# Reading side-chain swaps in a minibinder for a NUDIX hydrolase

Target, a NUDIX hydrolase: MLARGPWEPGDVRATWRDEHFDAPADKSEAADAAIKALKDRGSPSHDGVAARLVTFEQDDGRLHVELQPLRWALRLVEGDASESVAALCVTRDAEGRWLAGRRAPWLSSWAGRWALGAGGAVDPFENPIDTLARELREEWSVEPERLRGEALVRLPHRMIMFVGQAWLAPGAEVVPDDEHDAYAWWPADIADWPGEADDVLRHMASLLA

Starting binder, 71 residues: NKEDYLYEMMDEIFDEFIKIKLNPSGDKDKKAQEKIFKRFQKLLDEVEEDDDDDDYEFVAIFSYAFLLAFL

Backbone model:
């Protein structure tokens, strides 16, 4: 755990370095090999720019992150994603139900597994709180009525995750992207969730509820 | 210590998943992913038995979320 919220959107500040992260030559070569492997198998690949966490500071209910552009493909380097930043937006409706999406069967990883909400890499020069809204819009065709930052977490392999929640307006309807083949609104009470909900998702919701 | 054990186990799981993603073997990939899921489930059960440390639970849960959605 690097920092624990809650944070309102105005209490999450991001500043950016202009200089791209200069990875060691062996890490850059590993990233090149990983991208080549994905391309050779015809898998989706992203050889673009994402965010690196340089430093953070928490001050009485406010979070400041200093971010830097870095190559997205470094997250594919074994043991060293170089503090690459992703954001997870756990999404609720106005009644506190949980948006669950089932991964489409054609996906190369975790096909048919359920996930909560939306998420993705933080874009260059983006505030992680804005990443929550952008990923929700891209994956579910909806705007949040309310956002809250919940945690900044260091994961294995030097990955960083900014975790937040979104609440939709009453009567809001979602439209899943092509990477989801089903969706559901799981009950606000986690005890009433269907059997297809993994125990990990139940624990995730319990930590955020 | 428990912290070093948890991070070592999660690092191994991340390494295995990256190898599967970069070196696909068709139907074997589904079985390998299921083994990874079972290892995460077992690891989470071990973290739950320690009822006074939310930080390790956050790391385990959001490591799973990252593997599920972001690789």
């Amino acid at each position: 755990m690097l920092a624990r919220g809650p944070w309102e959107p105005g209490d999450v500040r991001a500043t950016w370095r202009d200089e791209h992260f200069d990875a060691p030559a062996d890490k850059s070569e590993a990233a090149d090999a990983a991208i080549k492997a994905l391309k050779d198998r015809g898998s989706p690949s992203h050889d673009g720019v994402a965010a690196r966490l340089v430093t953070f500071e928490q001050d009485d209910g406010r979070l400041h992150v200093e971010l830097q552009p870095l190559r997205w493909a470094l997250r594919l380097v074994e043991g060293d994603a170089s503090e690459s930043v992703a954001a997870l937006c756990v999404t609720r409706d106005a009644e506190g139900r949980w948006l669950a999406g089932r991964r489409a069967p054609w996906l190369s990883s975790w096909a048919g597994r359920w996930a909560l909400g939306a998420g993705g890499a933080v874009d260059p020069f983006e505030n992680p709180i804005d990443t929550l809204a952008r990923e929700l819009r891209e994956e579910w065709s909806v705007e949040p009525e309310r956002l809250r930052g919940e945690a900044l977490v260091r994961l294995p392999h030097r990955m960083i995750m900014f975790v937040g929640q979104a609440w939709l307006a009453p009567g809001a309807e979602v439209v899943p992207d092509d990477e989801h083949d089903a969706y559901a609104w799981w009950p606000a009470d986690i005890a009433d969730w269907p059997g297809e909900a993994d125990d990990v998702l139940r624990h995730m919701a319990s930590l955020l509820a | 210590n428990k912290e070093d054990y948890l991070y070592e186990m999660m690092d191994e799981i991340f390494d295995e998943f990256i190898k599967i993603k970069l070196n696909p073997s068709g139907d074997k990939d589904k079985k390998a992913q299921e083994k990874i899921f079972k290892r995460f489930q077992k690891l989470l059960d071990e973290v739950e038995e320690d009822d006074d440390d939310d930080d390790y639970e956050f790391v385990a849960i959001f490591s799973y979320a990252f593997l599920l959605a972001f690789l």

The binder has three helices. Helix 1 runs past target L38, E78, P156 and H157, while helix 2 meets target W110, R113 and H203. Helix 3 lies along a largely nonpolar surface that includes target L88, M161, M204 and L207.

All structures and binding outcomes here are computed, and none has been measured in an experiment. Each variant is compared with the template, the best design up to that point. Residues belong to the binder unless marked as the target's.

## 1. L22I + A65R + L67V

This variant comes out behind the starting design in the prediction. In helix 1, I22 keeps leucine's contact with target A34 and gains a backbone hydrogen bond to target R41, but loses target L38. In helix 3, A65 only grazes target L88 and M204, whereas R65 presses against them. V67 still touches target W110 but lacks the backbone hydrogen bond to it.

Placing a charge against nonpolar side chains is a plausible cost, though the three swaps cannot be judged separately.

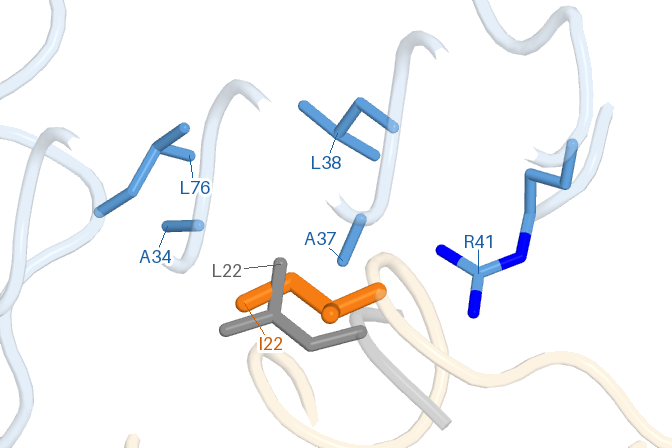
L22I near target A34, A37, L38 and R41, with the old side chain in gray, the new one in orange and target residues in blue. The close-ups each come from a single predicted structure, whose polar contacts are dashed; the description keeps to bonds found in a majority of the models.

## 2. Q41E

Q41E leaves the prediction about level, so the template stays. Q41, in helix 2, makes only glancing contact with target D199 and V200. Glutamate puts a negative charge near that aspartate, but the position may be too peripheral for repulsion to matter.

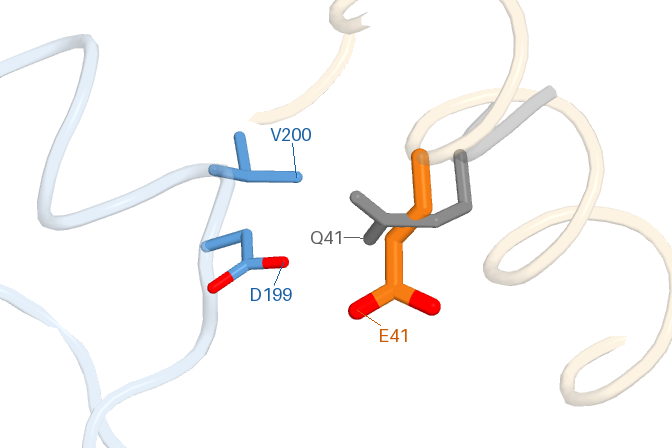
Q41E beside target D199 and V200.

## 3. A69K

A69K is computed to be favorable and becomes the template. Near the end of helix 3, alanine scarcely reaches target R103. Lysine extends along target A115 and A118, hydrogen-bonds to the backbone of target G117 and forms a salt bridge with target E139.

The gain probably draws on both parts of lysine: its hydrocarbon stem covers small nonpolar residues, and its charged tip finds polar partners.

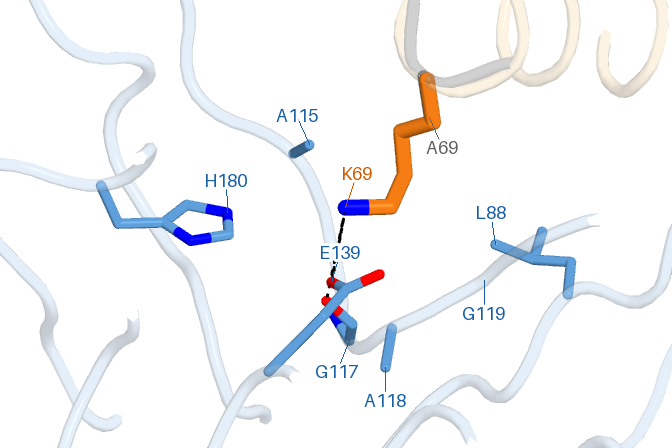
A69K among target A115, G117, A118 and E139.

## 4. F14A + I18L + D54T

Together these swaps make no clear difference to the prediction and are not kept. In helix 1, F14A removes a ring from target P156 and H157, while L18 settles against target L76, which isoleucine only brushes. In helix 3, T54 adds a hydrogen bond to target R4. Gains may offset losses here, so the result does not show that F14 is dispensable.

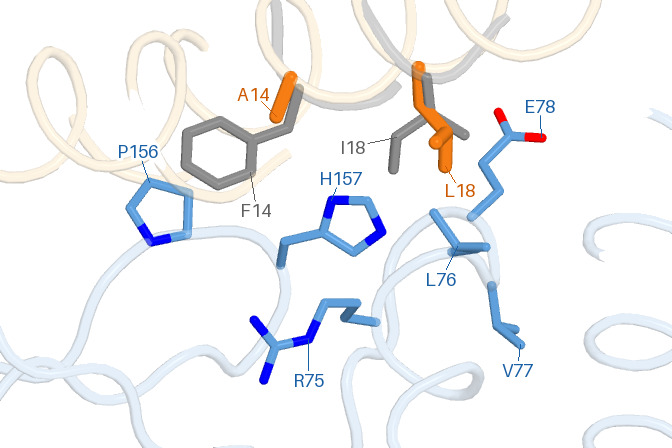
I18L and F14A with target L76, E78, P156 and H157.

## 5. L68I

The L68I variant comes out ahead in the prediction and is the new template, carrying K69 with it. Isoleucine at this helix 3 position keeps the contact with target W110 and the backbone hydrogen bond to target R103, but gives up packing against target R103 and A115. Elsewhere, Y7 gains contact with target L155, and K21 with target L76.

The local contacts do not explain the improvement. The different branching may shift how the whole binder sits.

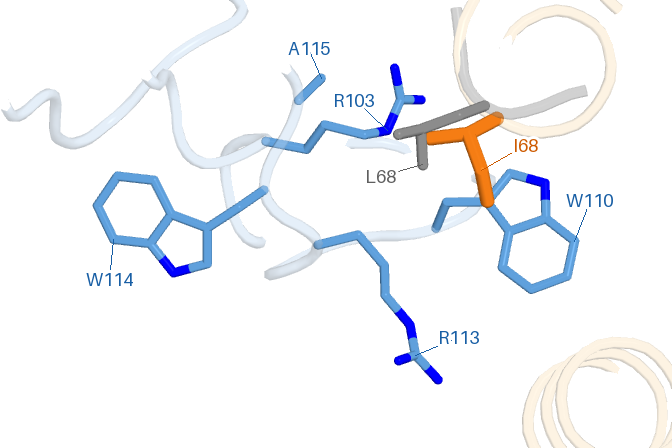
L68I near target R103, W110 and A115.

## 6. L67I

One residue earlier, the same swap is computed to be unfavorable. L67 rests against target W110 and hydrogen-bonds to it through the binder's backbone. I67 keeps the packing but loses the bond, as valine does in variant 1. A side chain that branches next to the backbone may fit less comfortably here.

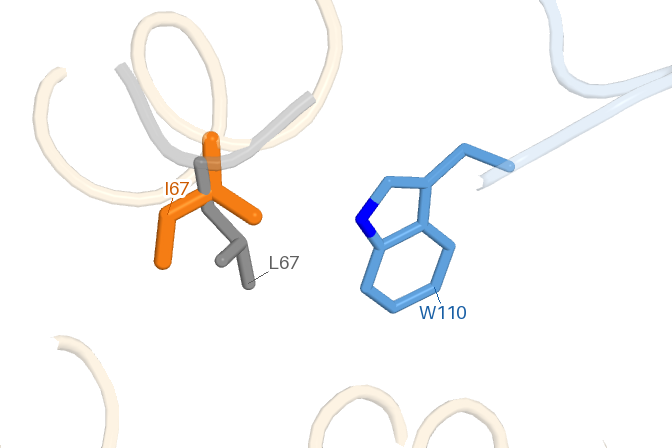
L67I against target W110.

## 7. D15L

D15L falls behind the template in the prediction. D15, in helix 1, sits close to the like charge of target E78, but it also hydrogen-bonds to the backbone of target G79. Leucine still touches target E78, with neither the repulsion nor the bond. The polar contact may be worth more than the charge costs.

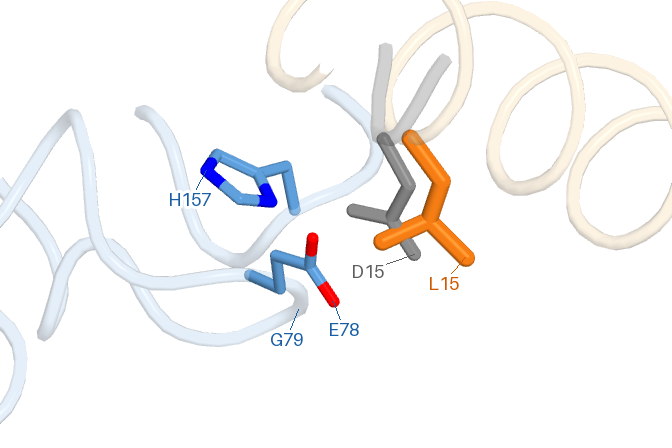
D15L near target E78, G79 and H157.

## 8. D27E

With D27E the prediction is essentially unchanged, and aspartate stays. Neither residue makes lasting contact with the target from this helix 2 position, consistent with little effect from lengthening the side chain by one carbon.

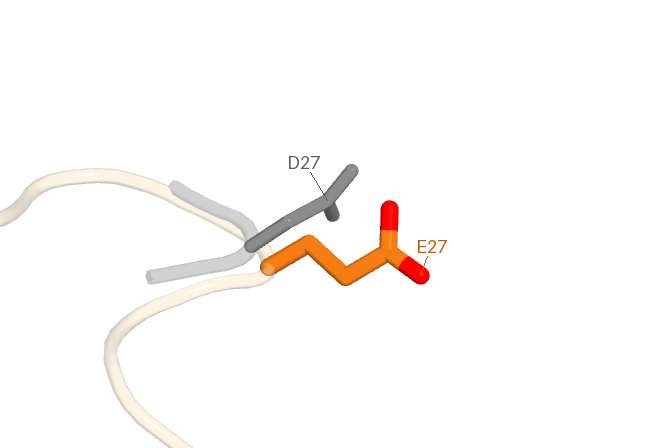
D27E, with no target residue close enough to be drawn.

## 9. I20F

I20F is unfavorable in the calculation. At this helix 1 position, isoleucine and phenylalanine alike only skim target R41, so direct contacts offer no explanation. Elsewhere, Q33 loses its hydrogen bond to the backbone of target S108, and Y7 leaves target L155. The larger ring may act indirectly, through the binder's own packing.

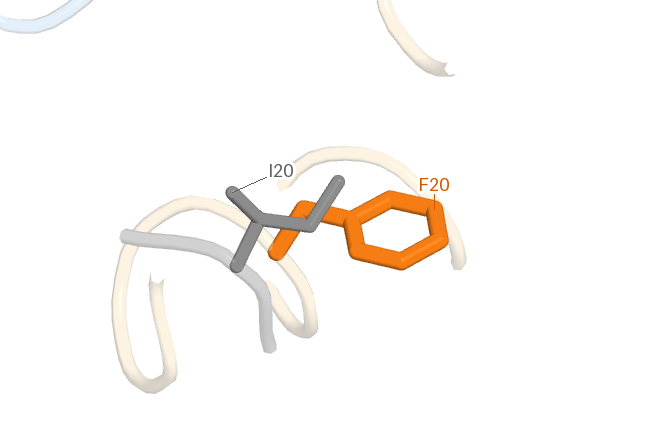
I20F, with no target residue near enough to appear.

## 10. L67F

Phenylalanine at position 67 comes out behind in the prediction. It preserves both the packing and the backbone hydrogen bond with target W110, so loss of that bond cannot account for every setback at this position. Nearby, F66 loses target H157 and gains target M161, and K69 trades target G119 for target L88. These shifts suggest that the end of helix 3 is sensitive to the shape of residue 67.

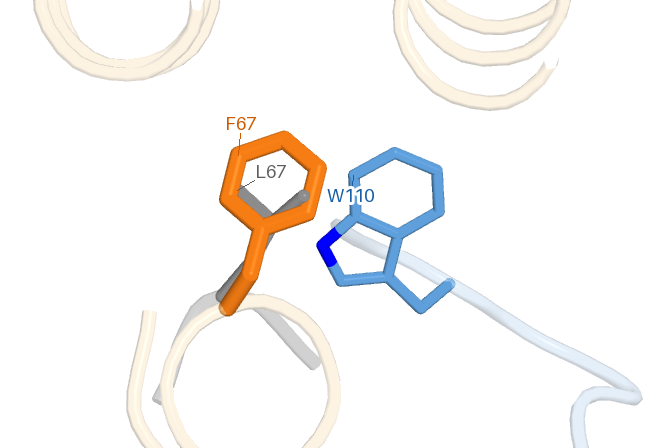
L67F against target W110.

## 11. F17Y

The prediction puts F17Y on a par with the template, which is retained. Both rings lie against target S109 and W110 from helix 1, and tyrosine adds a hydrogen bond to the serine. A hydroxyl gives up bonds to water when it binds, which may explain why the addition brings no clear benefit.

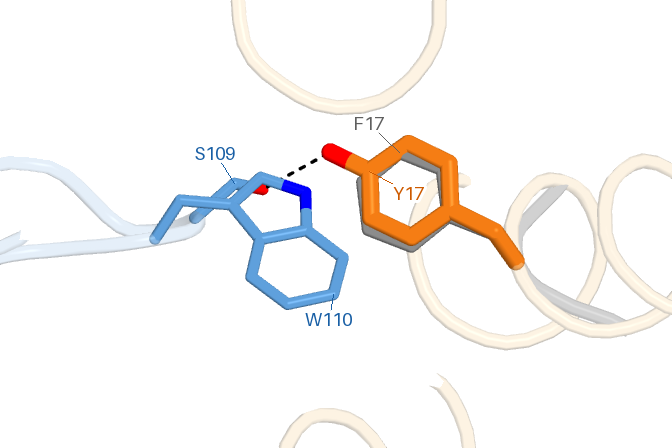
F17Y beside target S109 and W110.

## 12. Y7E + F37L + F70Y

This combination is computed to be unfavorable. In helix 1, Y7 covers target L155 and P156 and hydrogen-bonds to the backbone of target R154, whereas E7 has no stable partner. In helix 2, L37 keeps phenylalanine's contacts with target W110 and R113. At the tip of helix 3, Y70 gains hydrogen bonds to the backbone of target A118 and G119 but loses contact with target A86 and A87.

Removing the ring at 7 and adding a hydroxyl at 70 are both possible causes, and neither is tested alone.

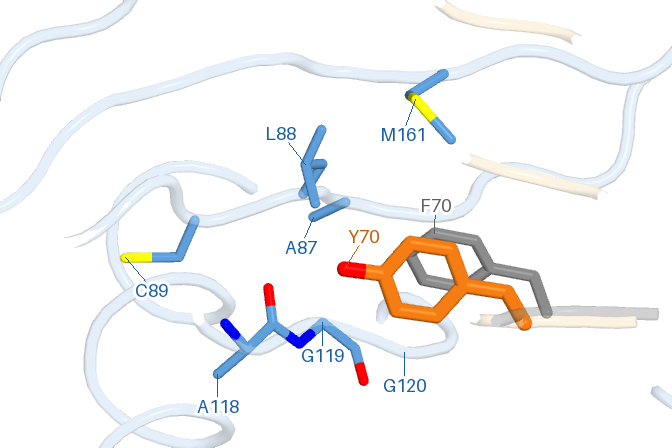
F70Y among target A87, L88, A118, G119, G120 and M161.

## 13. Q33A

Trimming Q33 to alanine puts the variant behind in the prediction. From helix 2, glutamine hydrogen-bonds to the backbone of target S108 and W110 and also lies against the tryptophan. Alanine touches only target S109. The likely cost is the loss of a side chain with the reach and polarity to hold this loop.

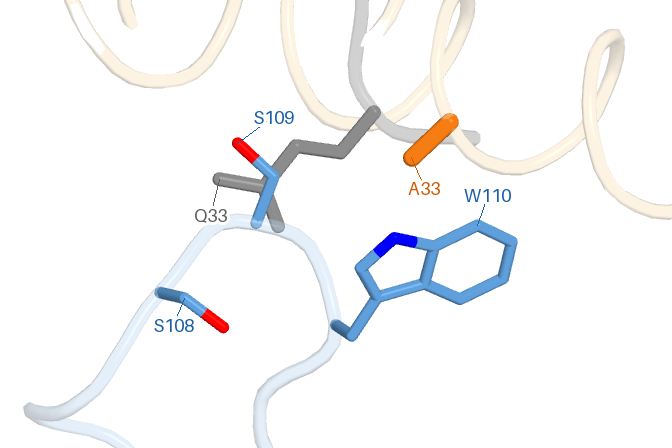
Q33A next to target S108, S109 and W110.

## 14. M10A + F37L + L44I

These swaps come out ahead in the prediction, and all three enter the template. Each keeps its partners: A10 in helix 1 touches target P156, while in helix 2, L37 touches target W110 and R113, and I44 touches target V200. Elsewhere some contacts disappear, including the backbone hydrogen bond from I68 to target R103.

The contacts do not account for the gain, and no one swap can take the credit. F37L also appears in variant 12, a reminder that a group's outcome says little about each member.

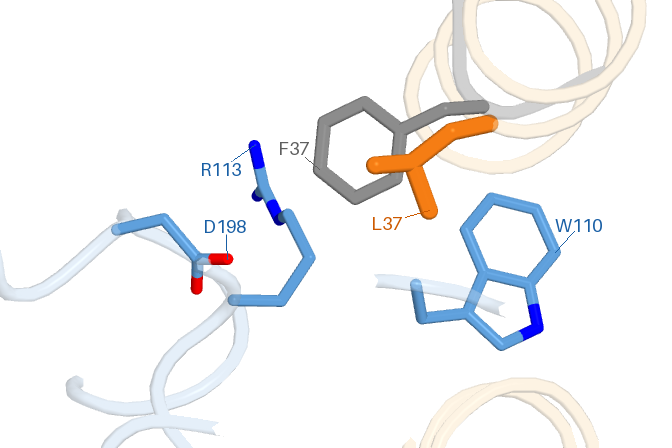
F37L near target W110, R113 and D198.

## 15. D15E + Q33K + L67I

The calculation finds this set unfavorable. E15 keeps aspartate's contacts and adds a hydrogen bond to target H157. K33 still bonds to the backbone of target S108, but trades the bond to the backbone of target W110 for one to target S109. This time I67 retains its own backbone bond to target W110.

Since L67I is computed to be unfavorable alone, it is a reasonable suspect, although the other swaps may contribute.

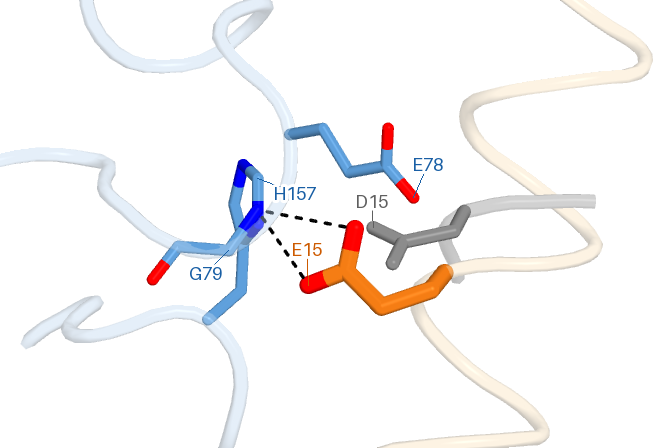
D15E near target E78, G79 and H157.

## 16. F58W

F58W comes out roughly even in the prediction and is not adopted. In helix 3, both rings contact target M1, A151 and L207. Tryptophan reaches target L208 but loses target R4, so the extra bulk seems to exchange one contact for another.

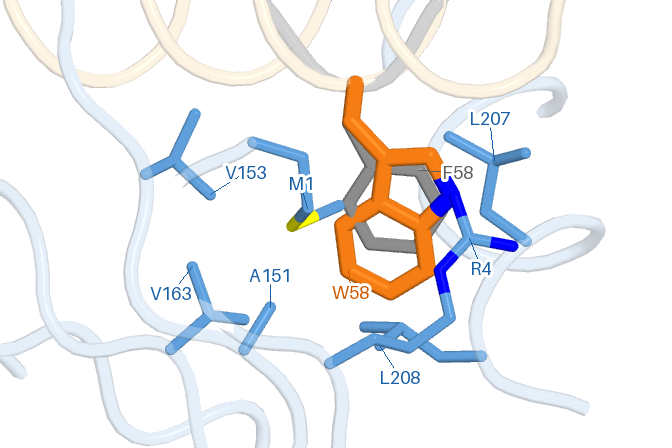
F58W among target M1, R4, A151, L207 and L208.

## 17. S63T

S63T is computed to be unfavorable. Serine, in helix 3, lies at the fringe of target L155 and P156, and threonine makes firmer contact with the proline. Meanwhile, I18 and K19 lose contact with target E78, and F66 with target H157. The added methyl group may nudge the binder out of position.

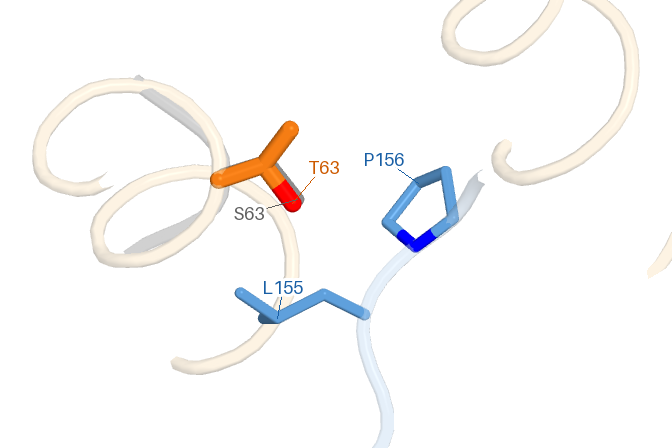
S63T beside target L155 and P156.

## The resulting design

The best design is variant 14, which carries M10A + F37L + L44I + L68I + A69K. It comes out far ahead of the start in the prediction, and its interface is modelled with confidence.

Final binder: NKEDYLYEMADEIFDEFIKIKLNPSGDKDKKAQEKILKRFQKLIDEVEEDDDDDDYEFVAIFSYAFLIKFL

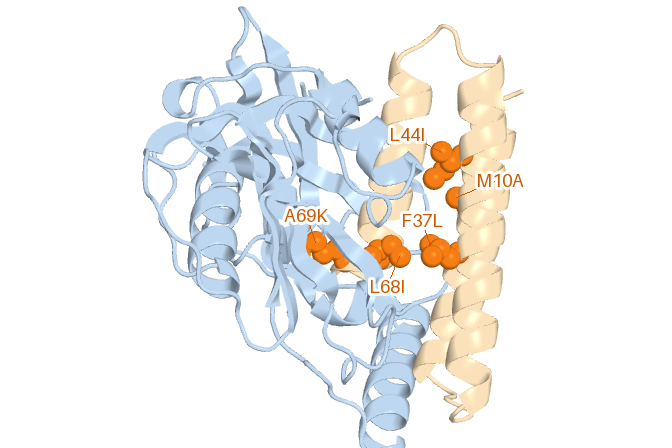
The final complex, with the target in pale blue, the binder in pale orange and side chains that differ from the start as orange spheres.

## What this target wants from a binder

The predictions favor a nonpolar face on helix 3. F58, I61, F62, F66 and F70 cover the surface around target L88, M159, M161, M204 and L207, although most are not varied individually. The clearest specific preference is lysine at 69, long enough to reach target E139.

Around target W110, the models favor leucine at 67, isoleucine at 68 and the hydrogen-bonding glutamine at 33, with either phenylalanine or tyrosine at 17. In helix 1, aspartate at 15 is preferred to leucine, and the best design keeps Y7 and F14 against target P156. A10, L37 and I44 are supported only as a group.

The predictions argue against isoleucine or phenylalanine at 67, alanine at 33, and the bulkier F20 and T63. More contact is not reliably better here: the clearest modelled gain comes from a side chain whose length and charge both match the target.